# Reshaping a nanobody against a four helix bundle protein

The surface this nanobody covers is mostly helical, with charged side chains scattered among small polar and hydrophobic ones. It belongs to a four helix bundle protein from candidate phyla bacteria. Every structure and outcome here is computed from a modelled interface, not measured.

Target sequence: MQNRQIKNLQMSRHPIHLRSYKFTLSVVELAKSIRVDTINRSLVSQMIRSGTSVSANLQEADAGISRKDFINKITISLKEARETIYWLTLLKDSNYIALDRWQAIVSEGDEIARILAQIKINSQRQAVK

Starting nanobody: QVQLQESGGGLVQAGGSLRLSCAASGSTISKYIVTWYRQAPGKQREWVATMWTLGITHYASSVEGRFTLSRDNAKNTVYLQMNSLKPEDTAVYYCNLGRYRDTYWGQGTQVTVSS

Predicted starting complex, target first:
Amino acid sequence: MQNRQIKNLQMSRHPIHLRSYKFTLSVVELAKSIRVDTINRSLVSQMIRSGTSVSANLQEADAGISRKDFINKITISLKEARETIYWLTLLKDSNYIALDRWQAIVSEGDEIARILAQIKINSQRQAVK
Amino acid sequence: QVQLQESGGGLVQAGGSLRLSCAASGSTISKYIVTWYRQAPGKQREWVATMWTLGITHYASSVEGRFTLSRDNAKNTVYLQMNSLKPEDTAVYYCNLGRYRDTYWGQGTQVTVSS
Repeated sequence: MQNRQIKNLQMSRHPIHLRSYKFTLSVVELAKSIRVDTINRSLVSQMIRSGTSVSANLQEADAGISRKDFINKITISLKEARETIYWLTLLKDSNYIALDRWQAIVSEGDEIARILAQIKINSQRQAVK
Repeated sequence: QVQLQESGGGLVQAGGSLRLSCAASGSTISKYIVTWYRQAPGKQREWVATMWTLGITHYASSVEGRFTLSRDNAKNTVYLQMNSLKPEDTAVYYCNLGRYRDTYWGQGTQVTVSS
């Protein structure tokens, strides 16, 4: 029981997992700073859904046994990161979030997307051997 | 009225280190998202790093691994520790405090990295 708890803690602290979770927290903090109105409510909701799904799909990827399942979950996580960047950019262009807040969170989201893309490529190449 | 003072800039040799400070008065700095920007002559202002109110930090790719944000609530100050400085880091560095629609800028502090 203690070994499983220690192992789970170490997995949750893996570089991309911790980084994606911190990204999710910054998305939530940004959402709290937005005054929600009838126009932007669905946009803010979509940003939160996609932003939180990045980390959630990464957790599911580690739970999978097959390489195909892992690649699939990484691909979904990557898609959610790119979608989050889209909603953030739409909210910025619609004057609902400040440019500096957009720059900070999108830079991190873009970096996470680059890392996930590389993980996907590496996993696909290993399947050839 | 919220005011902020950047400090810690100067001249340093490449590979050296500097620590910039963003000290706030008139309000508690932990209520604000703290962002550092820099602007080199003839270039657009560039985002460097952000500390969210919960203490989460994000960095531009050009500085990640070299620059570190920290916060000292007792001194009402956010620090930007800049290590392994390069000539490309030469710029005026600005601190920005943001909360909801409120934003406050400092006057900037010059960082010059000689080769």

Numbering runs sequentially along each chain, without an antibody scheme. All replacements are in the nanobody and are made on the best design so far, initially the starting sequence.

## Lys31→Asp and His58→Thr

Q: What do a charge reversal in CDR1 and a smaller residue in CDR2 do?

A: The design underperforms in silico. Lys31 has no steady target contact, while His58 rests against the target's Glu108. The variant has no reliable pose, so contacts cannot explain the drop.

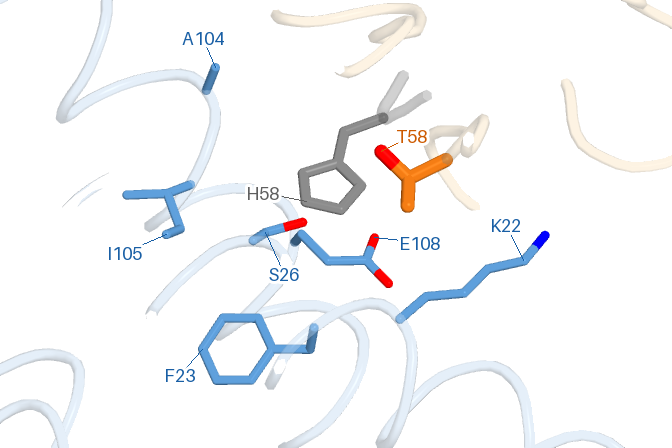
His58→Thr near target Lys22 and Glu108, with the old side chain gray, the new one orange and target residues blue. These views use one predicted model apiece and draw its polar contacts as dashes; the description keeps to bonds found in a majority of the models.

## Trp52→Gln and Arg101→Tyr

Q: How does removing an aromatic ring from CDR2 and adding one to CDR3 fare?

A: It is predicted to impair binding. Trp52 lies across the target's Ser26, Glu29, Leu30, Arg101 and Ile105, whereas the nanobody's own Arg101 only grazes target Arg35. The new pose is uncertain, but glutamine plausibly covers less surface than tryptophan.

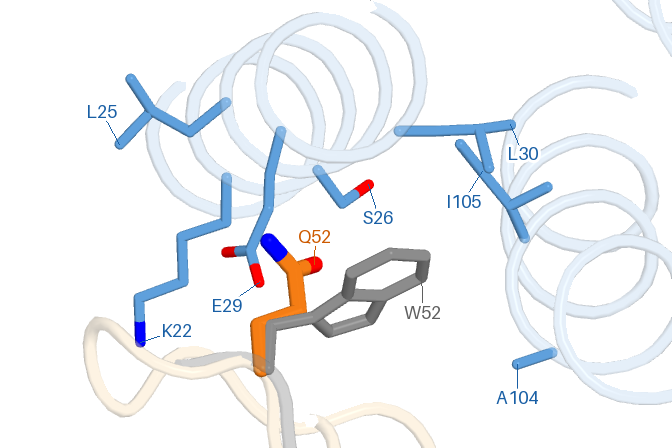
Trp52→Gln, overlaid on the earlier pose, near target Ser26, Glu29 and Ile105.

## His58→Lys and Tyr100→Lys

Q: What about a lysine in both CDR2 and CDR3?

A: The pair is inferior by the score. It replaces the rings touching target Glu108 and Ser33. Lysine could in principle pair with that glutamate, but no dependable pose emerges to show it.

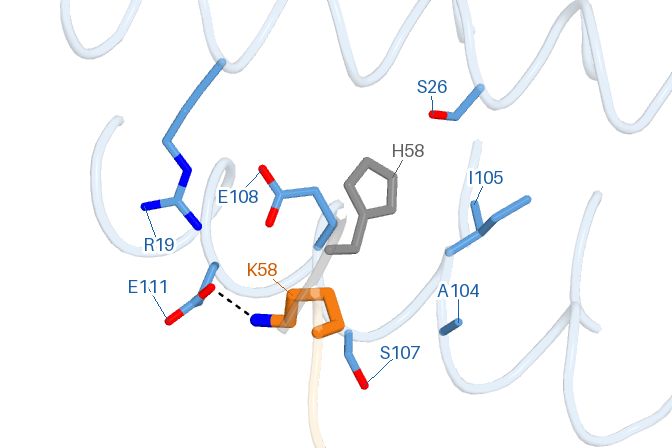
His58→Lys near target Ser107, Glu108 and Glu111.

## Leu54→Phe and Ile56→Leu

Q: What comes of exchanging hydrophobic residues in CDR2?

A: The exchange is predicted to be damaging. Leu54 brushes target Glu29, and Ile56 sits against target Lys22 and Leu25. With the variant's placement unresolved, the cost could lie in either the added ring or the shifted branch.

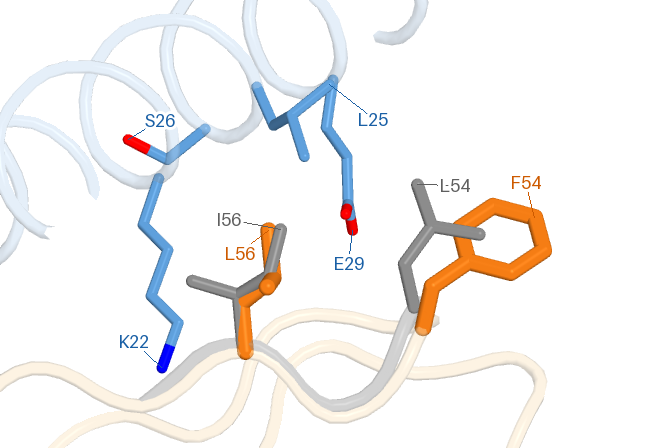
Leu54→Phe and Ile56→Leu, overlaid on the earlier pose, near target Lys22, Leu25 and Glu29.

## Thr53→Tyr and Gly98→Gln

Q: How do larger polar residues in CDR2 and CDR3 compare?

A: They underperform in silico. Thr53 hydrogen bonds to target Glu29 through both backbone and side chain, while Gly98 skims target Arg101. The new arrangement is unclear, though tyrosine's hydroxyl probably reaches too far to stand in for threonine's.

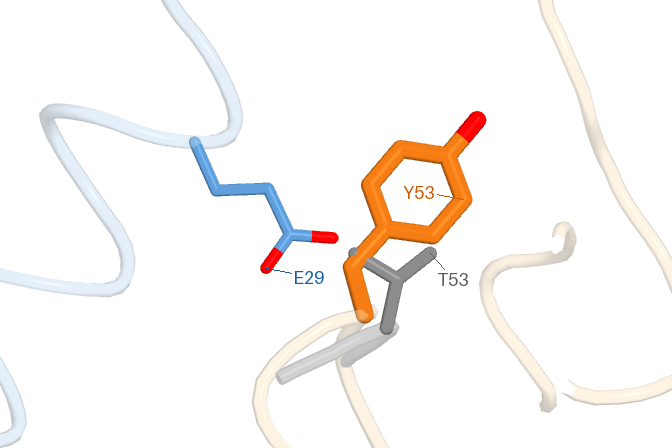
Thr53→Tyr, overlaid on the earlier pose, beside target Glu29.

## His58→Tyr and Leu97→Gln

Q: What follows from a bigger ring in CDR2 and an amide in CDR3?

A: The score rates this design inferior. His58's contact with target Glu108 is at stake again, while Leu97 has no consistent partner on the target. No trustworthy pose is available to suggest a cause.

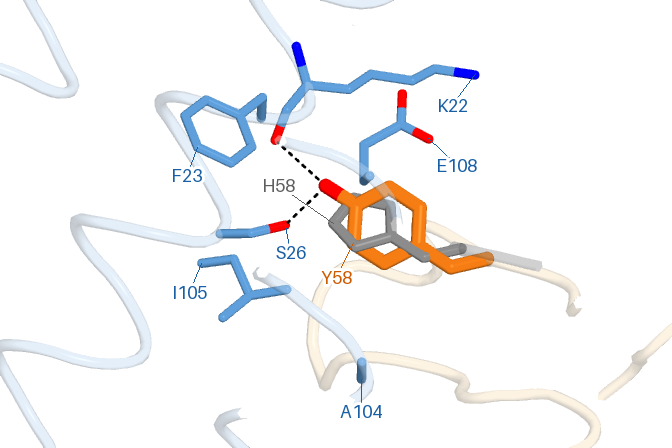
His58→Tyr near target Lys22, Ile105 and Glu108.

## Thr50→Ile and Tyr100→Gly

Q: What if CDR2 gains bulk while CDR3 loses a side chain?

A: The combination is predicted to impair binding. Thr50 meets target Ala104, and Tyr100 meets target Ser33. The model cannot place the variant with confidence, leaving the responsible replacement unknown.

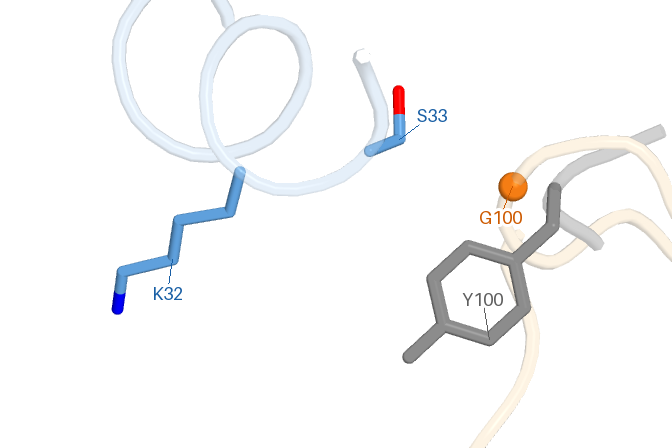
Tyr100→Gly near target Lys32 and Ser33.

## Thr50→Ser and Leu54→Ala

Q: What does trimming two CDR2 side chains do?

A: The trimmed design underperforms in silico and has no settled pose. Serine lacks a methyl group that may help Thr50 fit against target Ala104. Alanine shortens a residue that hardly reaches target Glu29 and offers no polar group in return.

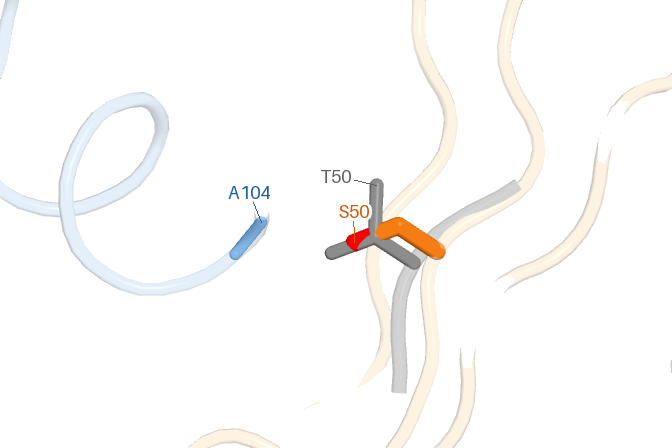
Thr50→Ser beside target Ala104.

## Tyr100→Gly and Arg101→Leu

Q: What happens when these CDR3 neighbors change together?

A: The pair is predicted to improve binding, and becomes the best design so far. Tyr100's contact with target Ser33 gives way to a hydrogen bond between the Gly100 backbone and target Arg101. The nanobody's Arg101 only grazed the like-charged target Arg35, whereas Leu101 nestles against Ile97 and Ala98 in a target loop. Glycine's flexibility may help the leucine reach this hydrophobic patch, since the same glycine paired with Thr50→Ile brought no gain.

Elsewhere, nanobody Tyr37 and Asn96 gain hydrogen bonds to target Asp100. Tyr37 takes over from Trp47 against target Gln103, and nanobody Glu64 loses its salt bridge to target Arg19.

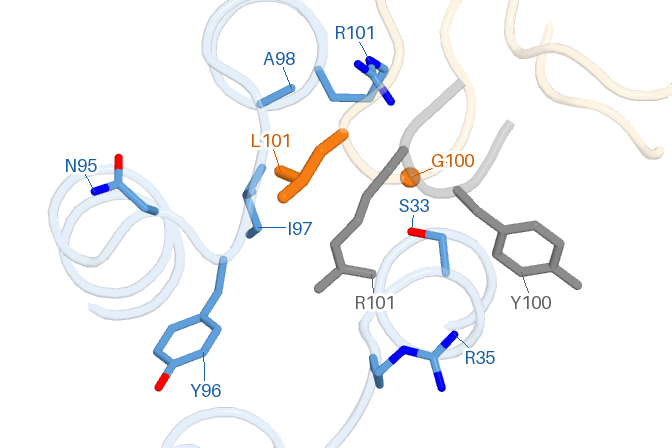
Tyr100→Gly and Arg101→Leu near target Ser33, Arg35, Ile97, Ala98 and Arg101.

## Ile33→Lys and Gly100→Phe

Q: How does the updated design take a charge in CDR1 and a ring in CDR3?

A: The result is inferior by the score. Ile33 leans on target Arg101, the partner of Gly100's backbone. Although the pose is doubtful, lysine might repel that arginine, and phenylalanine might restrict the loop.

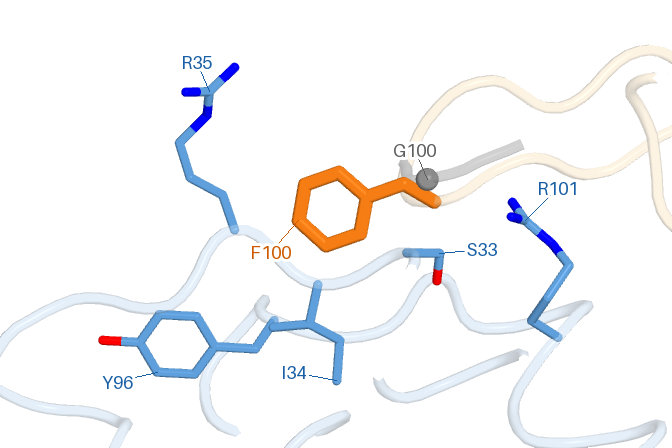
Gly100→Phe, overlaid on the earlier pose, near target Ser33, Tyr96 and Arg101.

## Thr57→Leu and Leu101→Ile

Q: What about leucine in CDR2 and its isomer in CDR3?

A: These are predicted to be severely damaging. Thr57 only skirts target Lys22, while Leu101 fits against target Ile97 and Ala98. Isoleucine branches nearer the backbone and may fit differently, but without a credible pose the size of the loss is unexplained.

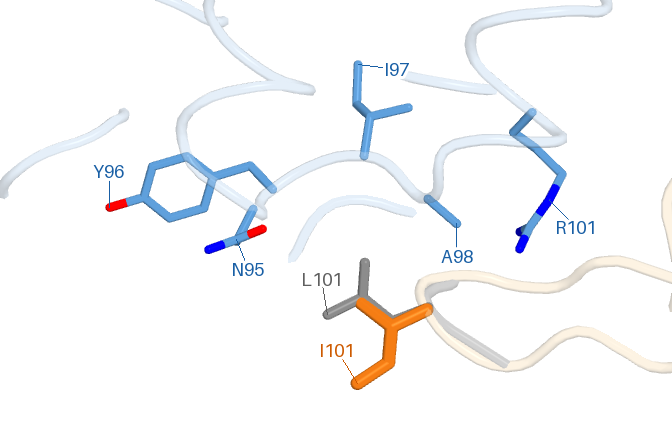
Leu101→Ile, overlaid on the earlier pose, near target Ile97 and Ala98.

## Tyr59→His and Gly100→Leu

Q: What is the effect of a smaller ring in CDR2 and a branched residue in CDR3?

A: The design underperforms by a wide margin in silico, and its position is uncertain. Both original residues bond through their backbones, Tyr59 to target Arg19 and Gly100 to target Arg101. New side chains can disturb such bonds by altering a loop's shape, which may happen here.

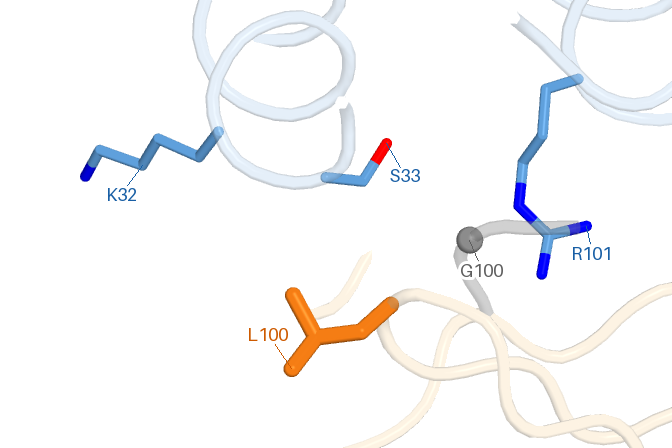
Gly100→Leu near target Lys32, Ser33 and Arg101.

## Thr35→Leu and Gly98→Ala

Q: How do more hydrophobic residues fare at these CDR1 and CDR3 sites?

A: They are predicted to impair binding greatly. Thr35 lightly touches target Ala104, as Gly98 does target Arg101. No firm pose results, but both replacements add bulk where space may be short.

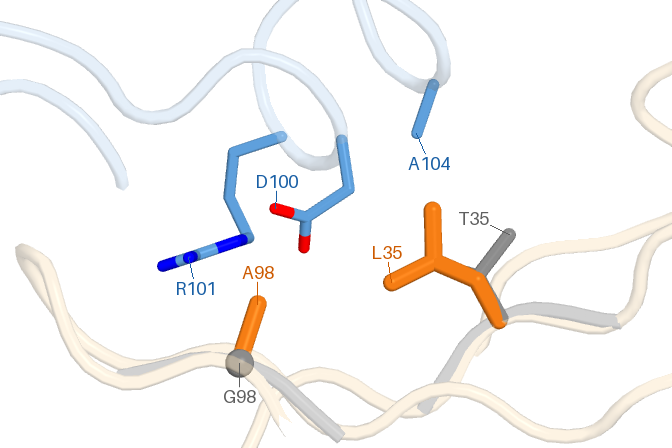
Thr35→Leu and Gly98→Ala, overlaid on the earlier pose, near target Asp100, Arg101 and Ala104.

## Ile33→Val and Leu54→Ser

Q: What comes of shortening a CDR1 residue and making a CDR2 residue polar?

A: The design is far superior by the score, and is now the best so far. Val33 keeps isoleucine's contact with target Arg101. Where Leu54 merely brushed target Glu29, Ser54 hydrogen bonds to it through backbone and side chain. A hydroxyl suits a carboxylate, making serine the likelier contributor, though neither replacement is tested alone. Nanobody Trp52 also picks up contact with target Arg101, while Asn96 loses its hydrogen bond to target Asp100.

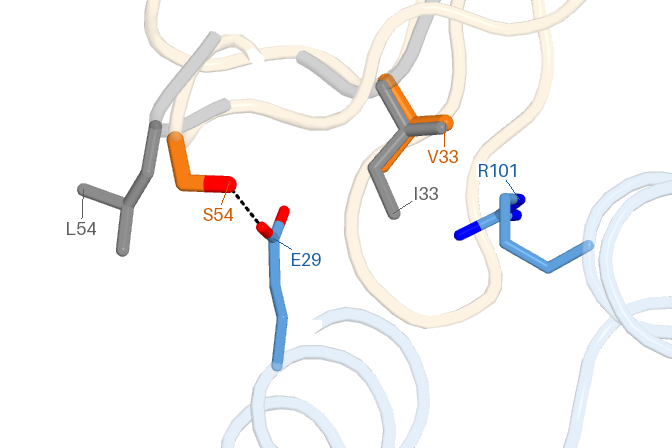
Ile33→Val and Leu54→Ser with target Arg101 and Glu29.

## Thr57→Glu and His58→Thr

Q: What do an acid and a small polar residue do side by side in CDR2?

A: They outperform the best design so far in silico and are carried forward. Glu57, like the threonine before it, only grazes target Lys22, though opposite charges may help. Thr58 gives up histidine's contact with target Glu108 and also sits at the edge of Lys22.

The gain may come from a wider adjustment: framework residue Trp47 now meets target Glu108, while Arg45 and Ser61 bond to target Gln103 and Arg19, respectively. Meanwhile, nanobody Thr50 leaves target Ala104, and Trp52 leaves target Leu30 and Arg101. His58→Thr also appeared in a design that underperformed, so its value seems to depend on context.

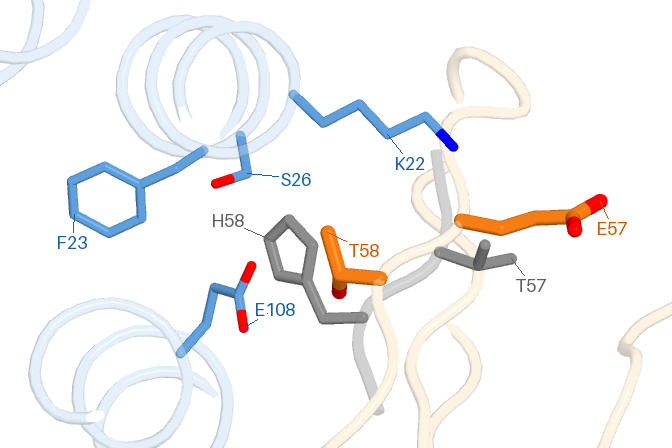
Thr57→Glu and His58→Thr near target Lys22 and Glu108.

## Gly100→Asn and Thr103→Val

Q: What if CDR3 gains an amide and loses a hydroxyl?

A: The change is predicted to be highly damaging. Gly100 bonds to target Arg101 and Thr103 to target Asp100. The variant's pose is unreliable, but valine has no hydroxyl for that bond, and asparagine may constrain the loop.

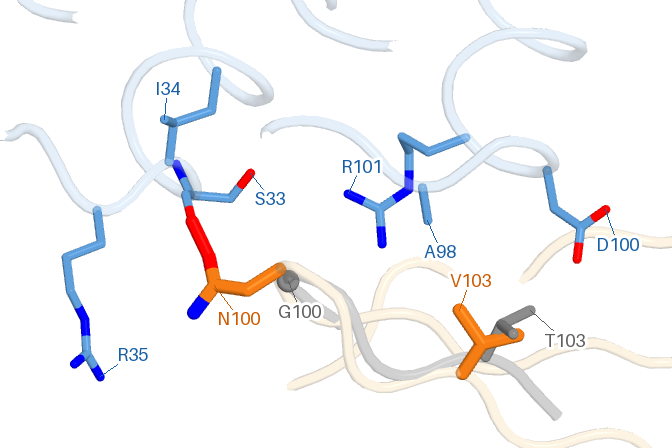
Gly100→Asn and Thr103→Val, overlaid on the earlier pose, near target Asp100 and Arg101.

## What this target wants from a binder

The best design overall carries Ile33→Val, Leu54→Ser, Thr57→Glu, His58→Thr, Tyr100→Gly and Arg101→Leu. It far outperforms the start in silico, with a confidently predicted interface.

Final nanobody: QVQLQESGGGLVQAGGSLRLSCAASGSTISKYVVTWYRQAPGKQREWVATMWTSGIETYASSVEGRFTLSRDNAKNTVYLQMNSLKPEDTAVYYCNLGRGLDTYWGQGTQVTVSS

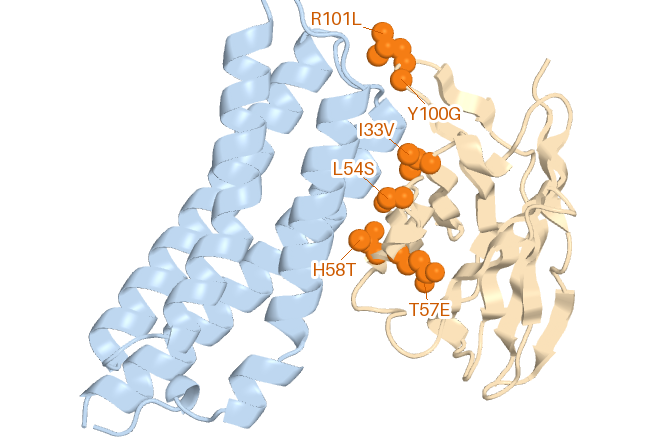
The final complex, with the target pale blue, the nanobody pale orange and side chains that differ from the start as orange spheres.

In CDR2, the predictions favor small hydroxyl residues at 53 and 54 for target Glu29, a broad ring at 52 over target Ser26 and Ile105, and isoleucine at 56 against target Lys22 and Leu25. Glu57 and Thr58 are favored as a pair.

In CDR3, they favor glycine at 100 bonding to target Arg101, leucine at 101 on target Ile97 and Ala98, and a hydroxyl at 103 for target Asp100. CDR1 adds a compact hydrophobic residue at 33 against target Arg101. The framework contributes too: aromatic Tyr37 and Trp47 cover the target helix from Asp100 to Glu108, while polar Ser61 and acidic Glu64, its salt bridge restored, engage target Arg19.

The predictions disfavor designs that enlarge Gly98 or Gly100, put positive charge at 33, or discard Trp52's ring or the short hydroxyl side chains at 53 and 103. Because every design changes two residues, these preferences remain inferences about individual positions.